Q: What surface of the target does this binder cover?

A: The target is a thioredoxin from Geodermatophilaceae. The binder, a nanobody, covers two loops and a neighbouring helical stretch, a patch mixing hydrophobic and charged side chains. All structures and outcomes here are model predictions, not experimental measurements.

Q: The target sequence is: MGGPTAVLEGLGVRPADADLTVVQFSSAFCGPCRATRARLQHLQATRPGLACVQVDAESHLDAVRALGVRRTPTLLYLDREGRLLGRSDGAPRPQELTALVDAHTGARS

The starting nanobody is: QLQLVESGGGLVQAGGSMRLSCAASRNIINLVMGWHRQAPGKQRELVAKIFRTDTDYADSVKGRFTISRDNTKNTVYLQMNSLKVEDTAVYYCAARGEDSLITYWGQGTQVTVSS

A model of the two together, with the target as the first chain:
């Protein structure tokens, strides 16, 4: 029973606790990773339905391989049921990230 | 293609020191270089990494291990001091681009720390 959901649970991801869970894979010495993390922290401060999980990719190489993460940052977007809504391979544009977050944290019903 | 060859491993008593070397087949100045280790029955874990002059270490080795590089020799070093039995592992040299997780690996060098 080794699917992507099991890999994410092993990283401490609990999608049922939020409207939207964003998992960011980062590496050392990565400016775009720091910028994206800061944007997510800003959004989380005002969107209570948003959860963010920061994963150091080089400390979790088995998960990285299992999830097909090949560059940083990589963001995985999960709904409350743990379904993968999408992913960003590389830093998402700030406007696109904000729109995605608002669509899934403010449109619950 | 990048080739990495580790050397310097062997047997050492606890409390002792050892220096590992990793020779690269081409210029490494723009690569993130690192050391990982794998003990029997365990997953490979990050030990240390270096990019230019910036370094980062696993908590378990901070203060005991030092990563360094000599770009003129395309070589990366791991100075290991105050060695413990739990440092026993195969140590692997690793290289990647700055924003990439595609990693080139060496074949490894055994470090055995005896009590």
């Amino acid at each position: 029973m080794g699917g992507p959901t099991a890999v994410l649970e092993g990283l401490g991801v609990r999608p049922a606790d939020a409207d939207l869970t964003v998992v960011q894979f980062s590496s050392a010495f990565c400016g775009p990773c720091r910028a994206t993390r800061a944007r997510l922290q800003h959004l989380q401060a005002t969107r209570p339905g948003l959860a963010c999980v920061q994963v150091d990719a080089e400390s979790h190489l088995d998960a990285v391989r299992a999830l097909g993460v090949r560059r940083t940052p990589t963001l995985l977007y999960l709904d409350r049921e743990g379904r993968l809504l999408g992913r960003s391979d590389g830093a998402p544009r700030p406007q696109e990230l904000t729109a995605l977050v608002d669509a899934h944290t403010g449109a619950r019903s | 293609q990048l080739q990495l060859v580790e050397s310097g491993g062997g047997l050492v008593q606890a409390g002792g020191s050892m220096r590992l070397s990793c020779a690269a087949s081409r210029n490494i100045i723009n690569l993130v270089m690192g050391w990982h280790r794998q003990a029997p029955g365990k997953q490979r874990e990050l030990v240390a990494k270096i990019f230019r002059t910036d370094t980062d270490y696993a908590d378990s080795v901070k203060g005991r291990f030092t990563i360094s590089r000599d770009n003129t020799k395309n070589t990366v070093y791991l100075q290991m001091n105050s060695l413990k039995v739990e440092d026993t592992a195969v140590y692997y040299c690793a290289a990647r681009g700055e924003d990439s997780l595609i990693t080139y690996w060496g074949q490894g060098t055994q470090v055995t720390v005896s009590s």

Numbering each chain sequentially, without an antibody scheme, where do they meet?

A: The nanobody's CDR1 and CDR2 loops gather around target Phe29. CDR3 reaches the helical stretch near target Glu58 and the target loop from Val69 to Thr72. Each mutant is built on, and compared with, the best design so far, the incumbent.

Q: What does S100D do in CDR3?

A: It is predicted to destabilize the complex. Ser100 only grazes target Arg70 and Arg71, and Asp100 grazes just Arg70. Despite the opposite charges, no salt bridge forms, and such faint contacts leave the loss unexplained.

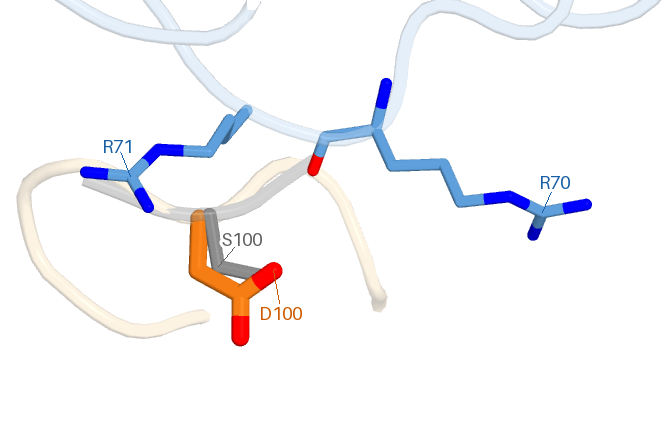
S100D beside target Arg70 and Arg71, with the old side chain gray, the new one orange and target residues blue. Only one of the repeated predictions is pictured each time, with dashes for its possible hydrogen bonds; some don't hold up in repeat predictions, and the text doesn't count them.

Q: What about F51V+S100Y?

A: A large predicted loss. Phe51 in CDR2 normally rests against target Phe29, and the mutant has no reliable placement. Valine may remove useful aromatic packing, or tyrosine may crowd the target's arginines; the effects cannot be separated.

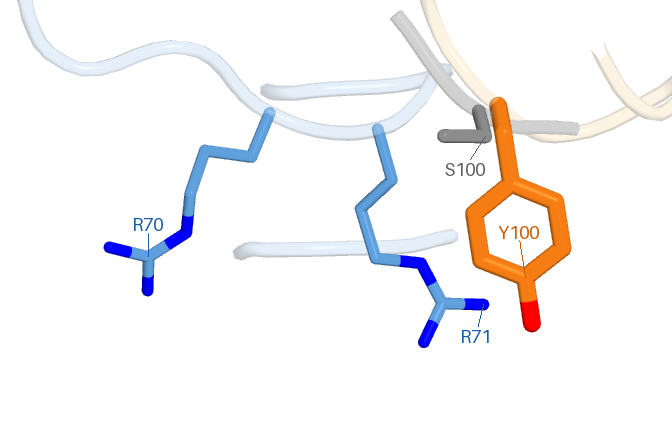
S100Y with target Arg70 and Arg71.

Q: And L101Y, in CDR3?

A: It is predicted to destabilize the complex severely. Leu101 nestles among target Ala57, Val64, Val69, Arg70, Arg71 and Thr72, and its backbone hydrogen-bonds to that of Arg70. With tyrosine the pose is uncertain, probably because a larger, polar-tipped ring does not fit this pocket.

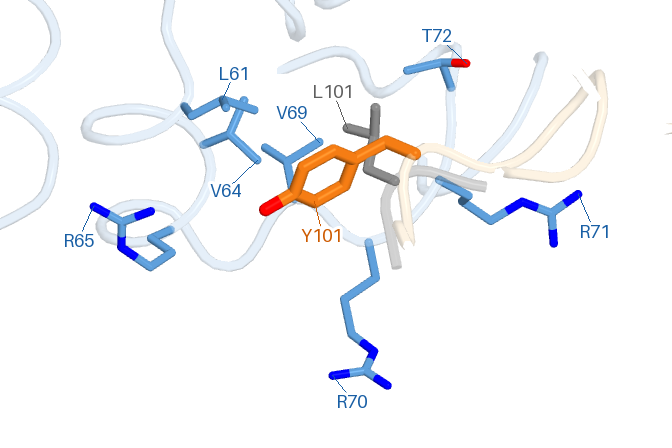
L101Y among target Leu61, Val64, Arg65 and Val69 to Thr72.

Q: How does V32E fare in CDR1?

A: The predicted loss is large. Val32 lies against target Phe29, while the glutamate mutant finds no convincing arrangement. Burying a carboxylate beside that ring, near acidic target Glu58, is likely costly.

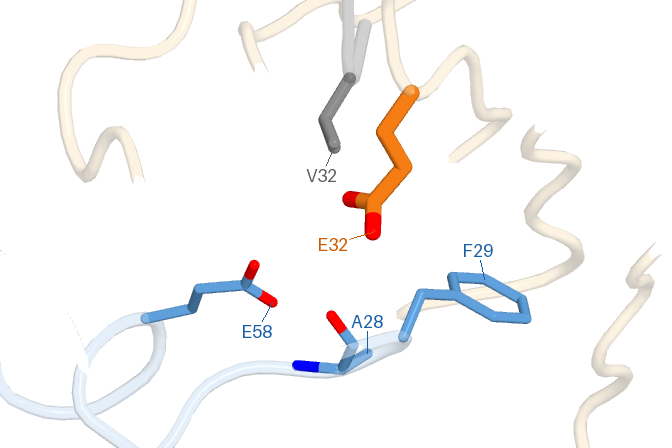
V32E with target Ala28, Phe29 and Glu58.

Q: What happens with R96K?

A: It is predicted to destabilize the complex greatly. Arg96 in CDR3 hydrogen-bonds to the backbone of target Ala28, and both packs against and forms a salt bridge with target Glu58. Lysine keeps the charge but yields no dependable pose, suggesting that arginine's reach and branched head are needed to link both sites.

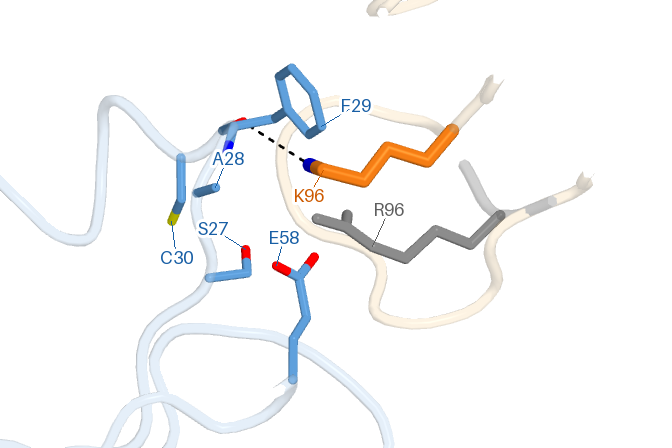
R96K with target Ser27 to Cys30 and Glu58.

Q: And E98D, also in CDR3?

A: A predicted loss. Glu98 brushes target Ser27 and Phe29, and the shorter aspartate also brushes target Ala28 and Thr72. None of these contacts is firm enough to explain the result. The starting design remains the incumbent.

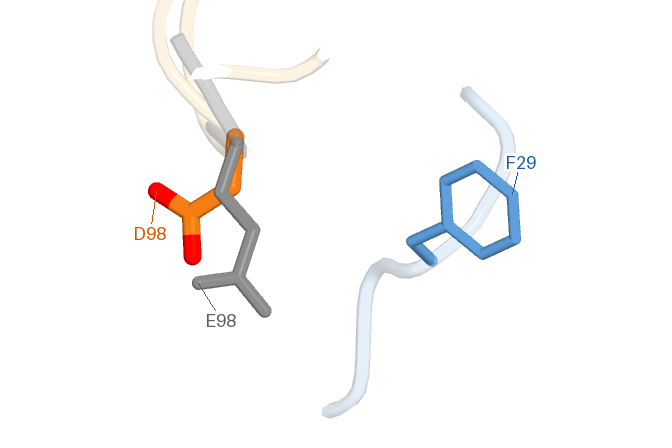
E98D beside target Phe29.

Q: What does D99Y do next door?

A: It is predicted to stabilize the complex, and this mutant becomes the incumbent. Tyr99 keeps Asp99's hydrogen bond, backbone to backbone, with target Thr72, and adds packing against target Cys30 and Pro32. The ring plausibly covers a nonpolar patch that aspartate leaves unused.

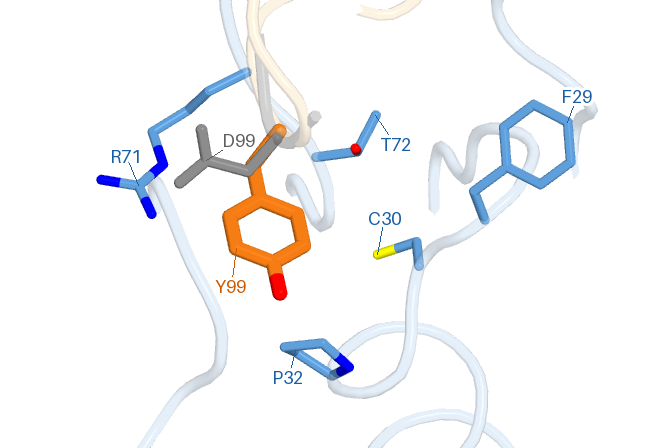
D99Y with target Phe29, Cys30, Pro32, Arg71 and Thr72.

Q: With Tyr99 in place, what about E98W?

A: That brings a large predicted loss. Glutamate makes only glancing contact, yet with tryptophan the binder cannot be placed with confidence. A bulky, rigid ring may crowd the interface or distort CDR3.

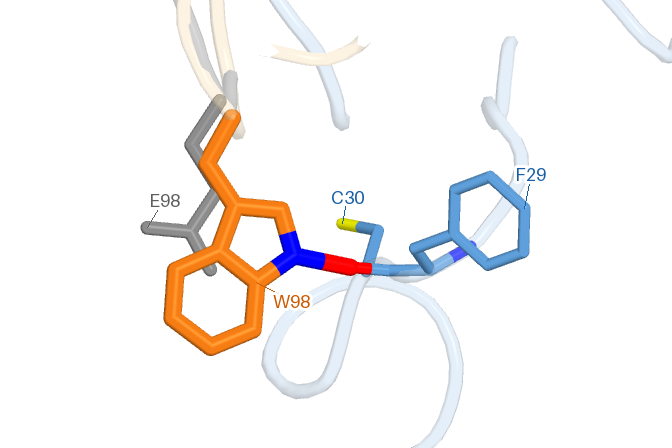
E98W with target Phe29 and Cys30.

Q: How does D56F+L101D compare?

A: It is predicted to destabilize the complex sharply, and no trustworthy pose emerges. Binder Asp56, in CDR2, only skims target Ala28 and Phe29, whereas Leu101 fills a largely hydrophobic pocket. A charge in that pocket is the likelier cause, though neither change is isolated.

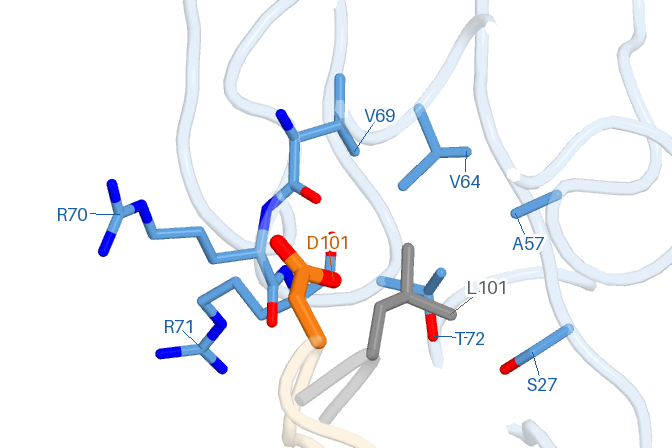
L101D, laid onto the incumbent's pose, with target Ala57, Val64 and Val69 to Thr72.

Q: And T103L, near the end of CDR3?

A: A predicted gain, so it is carried forward with Tyr99. Thr103 has no consistent partner, while Leu103 reaches target Leu61 on the helix. Pairing the two leucines probably extends the hydrophobic contact.

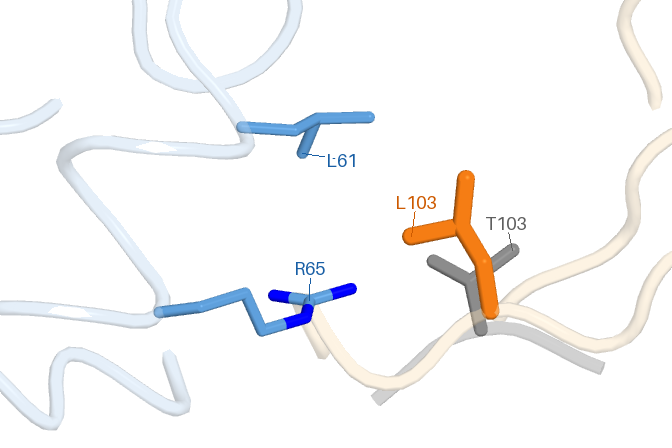
T103L with target Leu61 and Arg65.

Q: What does K49M do in CDR2?

A: It is predicted to stabilize the complex and joins the incumbent. Lys49 sits against target Ala28, Phe29 and Glu58, forming a salt bridge with the last. Methionine keeps the packing without the bridge, so burying lysine's charge may cost more than the pairing repays.

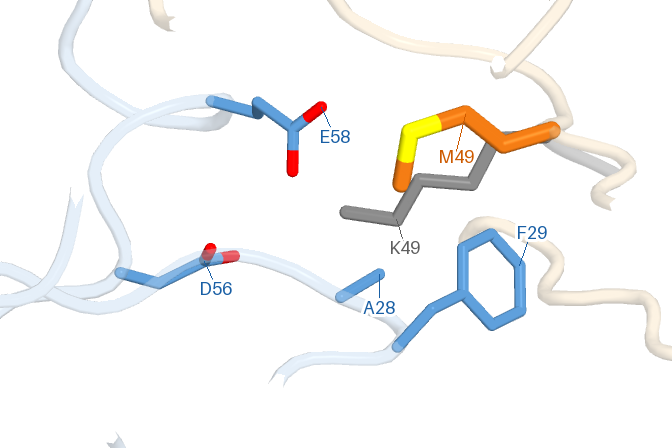
K49M with the target's Ala28, Phe29, Asp56 and Glu58.

Q: What about I102S, in CDR3?

A: The result is a predicted loss. Ile102 leans on target Arg70, which serine hardly reaches, and a backbone hydrogen bond between binder Leu101 and target Arg65 disappears. Isoleucine may steady this stretch by resting on the arginine's nonpolar stem.

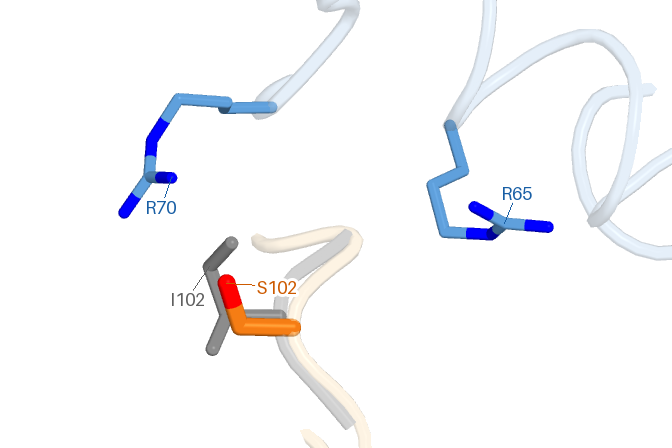
I102S with target Arg65 and Arg70.

Q: How does E98R fare?

A: Predicted stability is about the same, and the incumbent stays. Glu98's light contacts with target Ser27, Ala28 and Phe29 give way to a hydrogen bond to the Phe29 backbone. Meanwhile binder Asp56 loses its packing on that residue, and binder Leu101 its bond to target Arg65, so the effects may cancel.

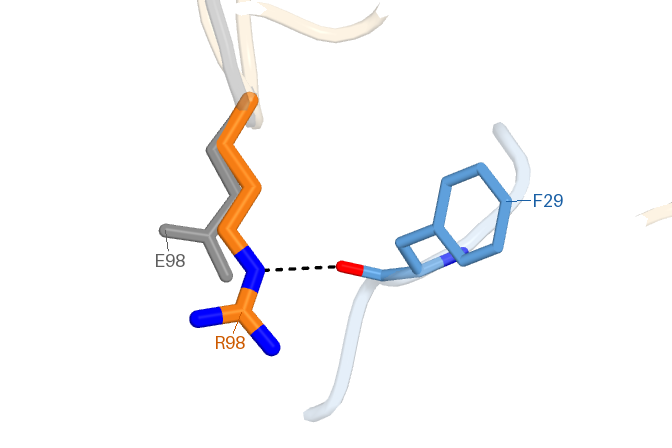
E98R beside target Phe29.

Q: And E98D on the present incumbent?

A: It is again predicted to destabilize the complex. Aspartate retains only a faint touch on target Phe29, though binder Leu46 gains packing against target Glu58. The contacts offer no clear reason, but the variants together suggest that position 98 suits a long, flexible side chain of either charge.

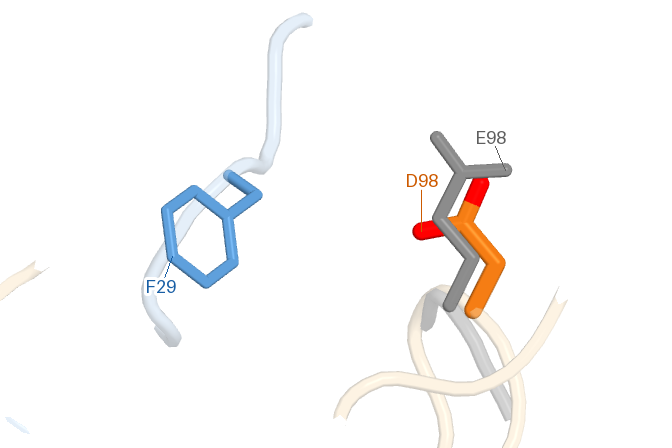
E98D with target Phe29.

Q: What comes of D54E+I102D?

A: There is little predicted difference, and the pair is not kept. In CDR2, Glu54 meets target Phe29 just as Asp54 does. Asp102 trades isoleucine's packing on target Arg70 for a salt bridge. That may compensate in a way serine cannot, although the accompanying change could mask a cost or a benefit.

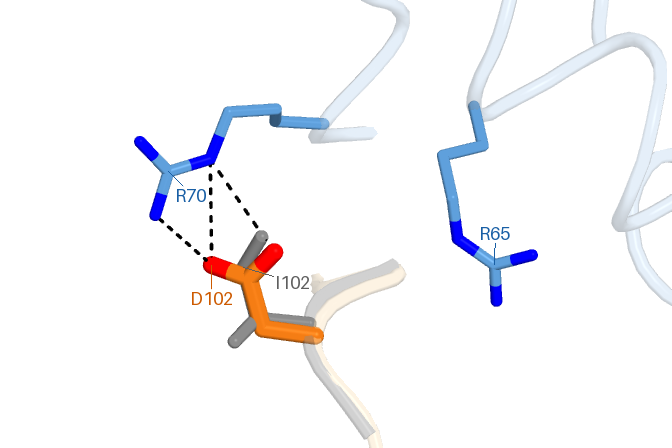
I102D with target Arg65 and Arg70.

Q: And M49S+D56T, both in CDR2?

A: A predicted gain, making this the incumbent. Ser49 keeps methionine's contact with target Phe29 but lets go of target Ala28 and Glu58, and the binder's framework Leu46 now lies against Glu58. Binder Thr56 packs against Phe29 as the aspartate does. Less bulk at 49 or less charge beside the ring could help, but neither change can take the credit alone.

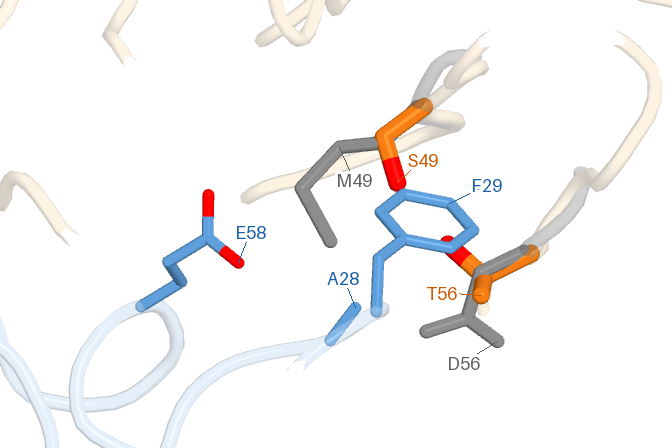
M49S+D56T with target Ala28, Phe29 and Glu58.

Q: What does S49K do here?

A: It is predicted to destabilize the complex strongly. Lysine keeps the contact with target Phe29 and regains target Ala28 and Glu58, salt bridge included, while binder Leu46 loses its packing. Added contacts need not help: a buried positive charge may be unfavorable when binder Arg96 already pairs with Glu58.

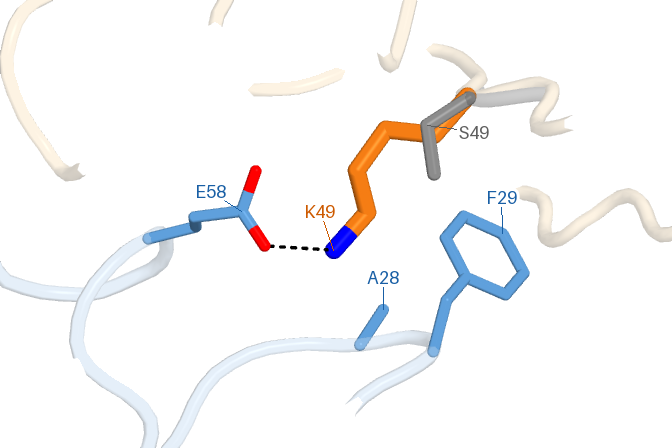
S49K with target Ala28, Phe29 and Glu58.

Q: And S49Q?

A: The prediction is essentially level, so Ser49 stays. Glutamine still touches target Phe29 and adds a hydrogen bond to target Glu58, while the binder's Leu46 contact goes. Since glutamine is also long and also loses that contact, lysine's penalty more likely comes from its charge.

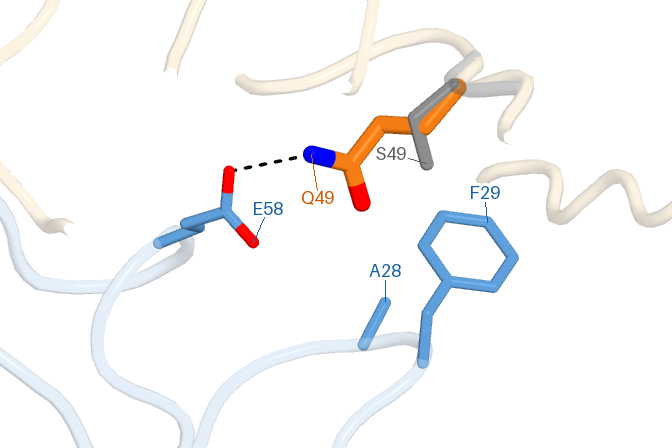
S49Q with target Ala28, Phe29 and Glu58.

Q: Which design ranks highest overall?

A: The one carrying K49S+D56T+D99Y+T103L, a large predicted gain over the start, with a confidently modelled interface. Its sequence is: QLQLVESGGGLVQAGGSMRLSCAASRNIINLVMGWHRQAPGKQRELVASIFRTDTTYADSVKGRFTISRDNTKNTVYLQMNSLKVEDTAVYYCAARGEYSLILYWGQGTQVTVSS

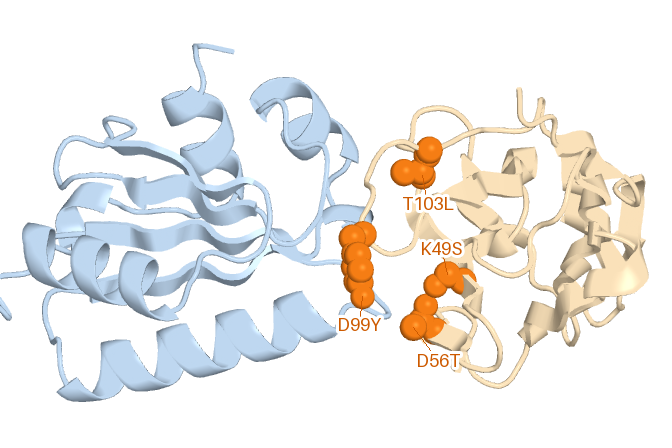
The whole final complex, with the target pale blue, the binder pale orange and side chains that differ from the start as orange spheres.

Q: What does this target want from a binder?

A: The predictions favor surrounding target Phe29 with binder Val32, Ser49, Phe51, Asp54 and Thr56, keeping 32 nonpolar and 49 uncharged. In CDR3 they favor Arg96 to link target Ala28 and Glu58, an aromatic Tyr99 over target Cys30 and Pro32, and Leu101 in the pocket, with backbone hydrogen bonds to target Arg70 and Thr72.

Binder position 102 appears to need a side chain that engages target Arg70, while framework Leu46 and Trp105 cover target Glu58 and Leu61. Leucine is favored at 103, although its contact with Leu61 is not a steady feature of the final model.

The predictions argue against lysine at 49 or 96, glutamate at 32, tyrosine and probably aspartate at 101, and serine at 102. Even lightly touching positions matter: aspartate is disfavored at 98 and 100, and tryptophan strongly so at 98.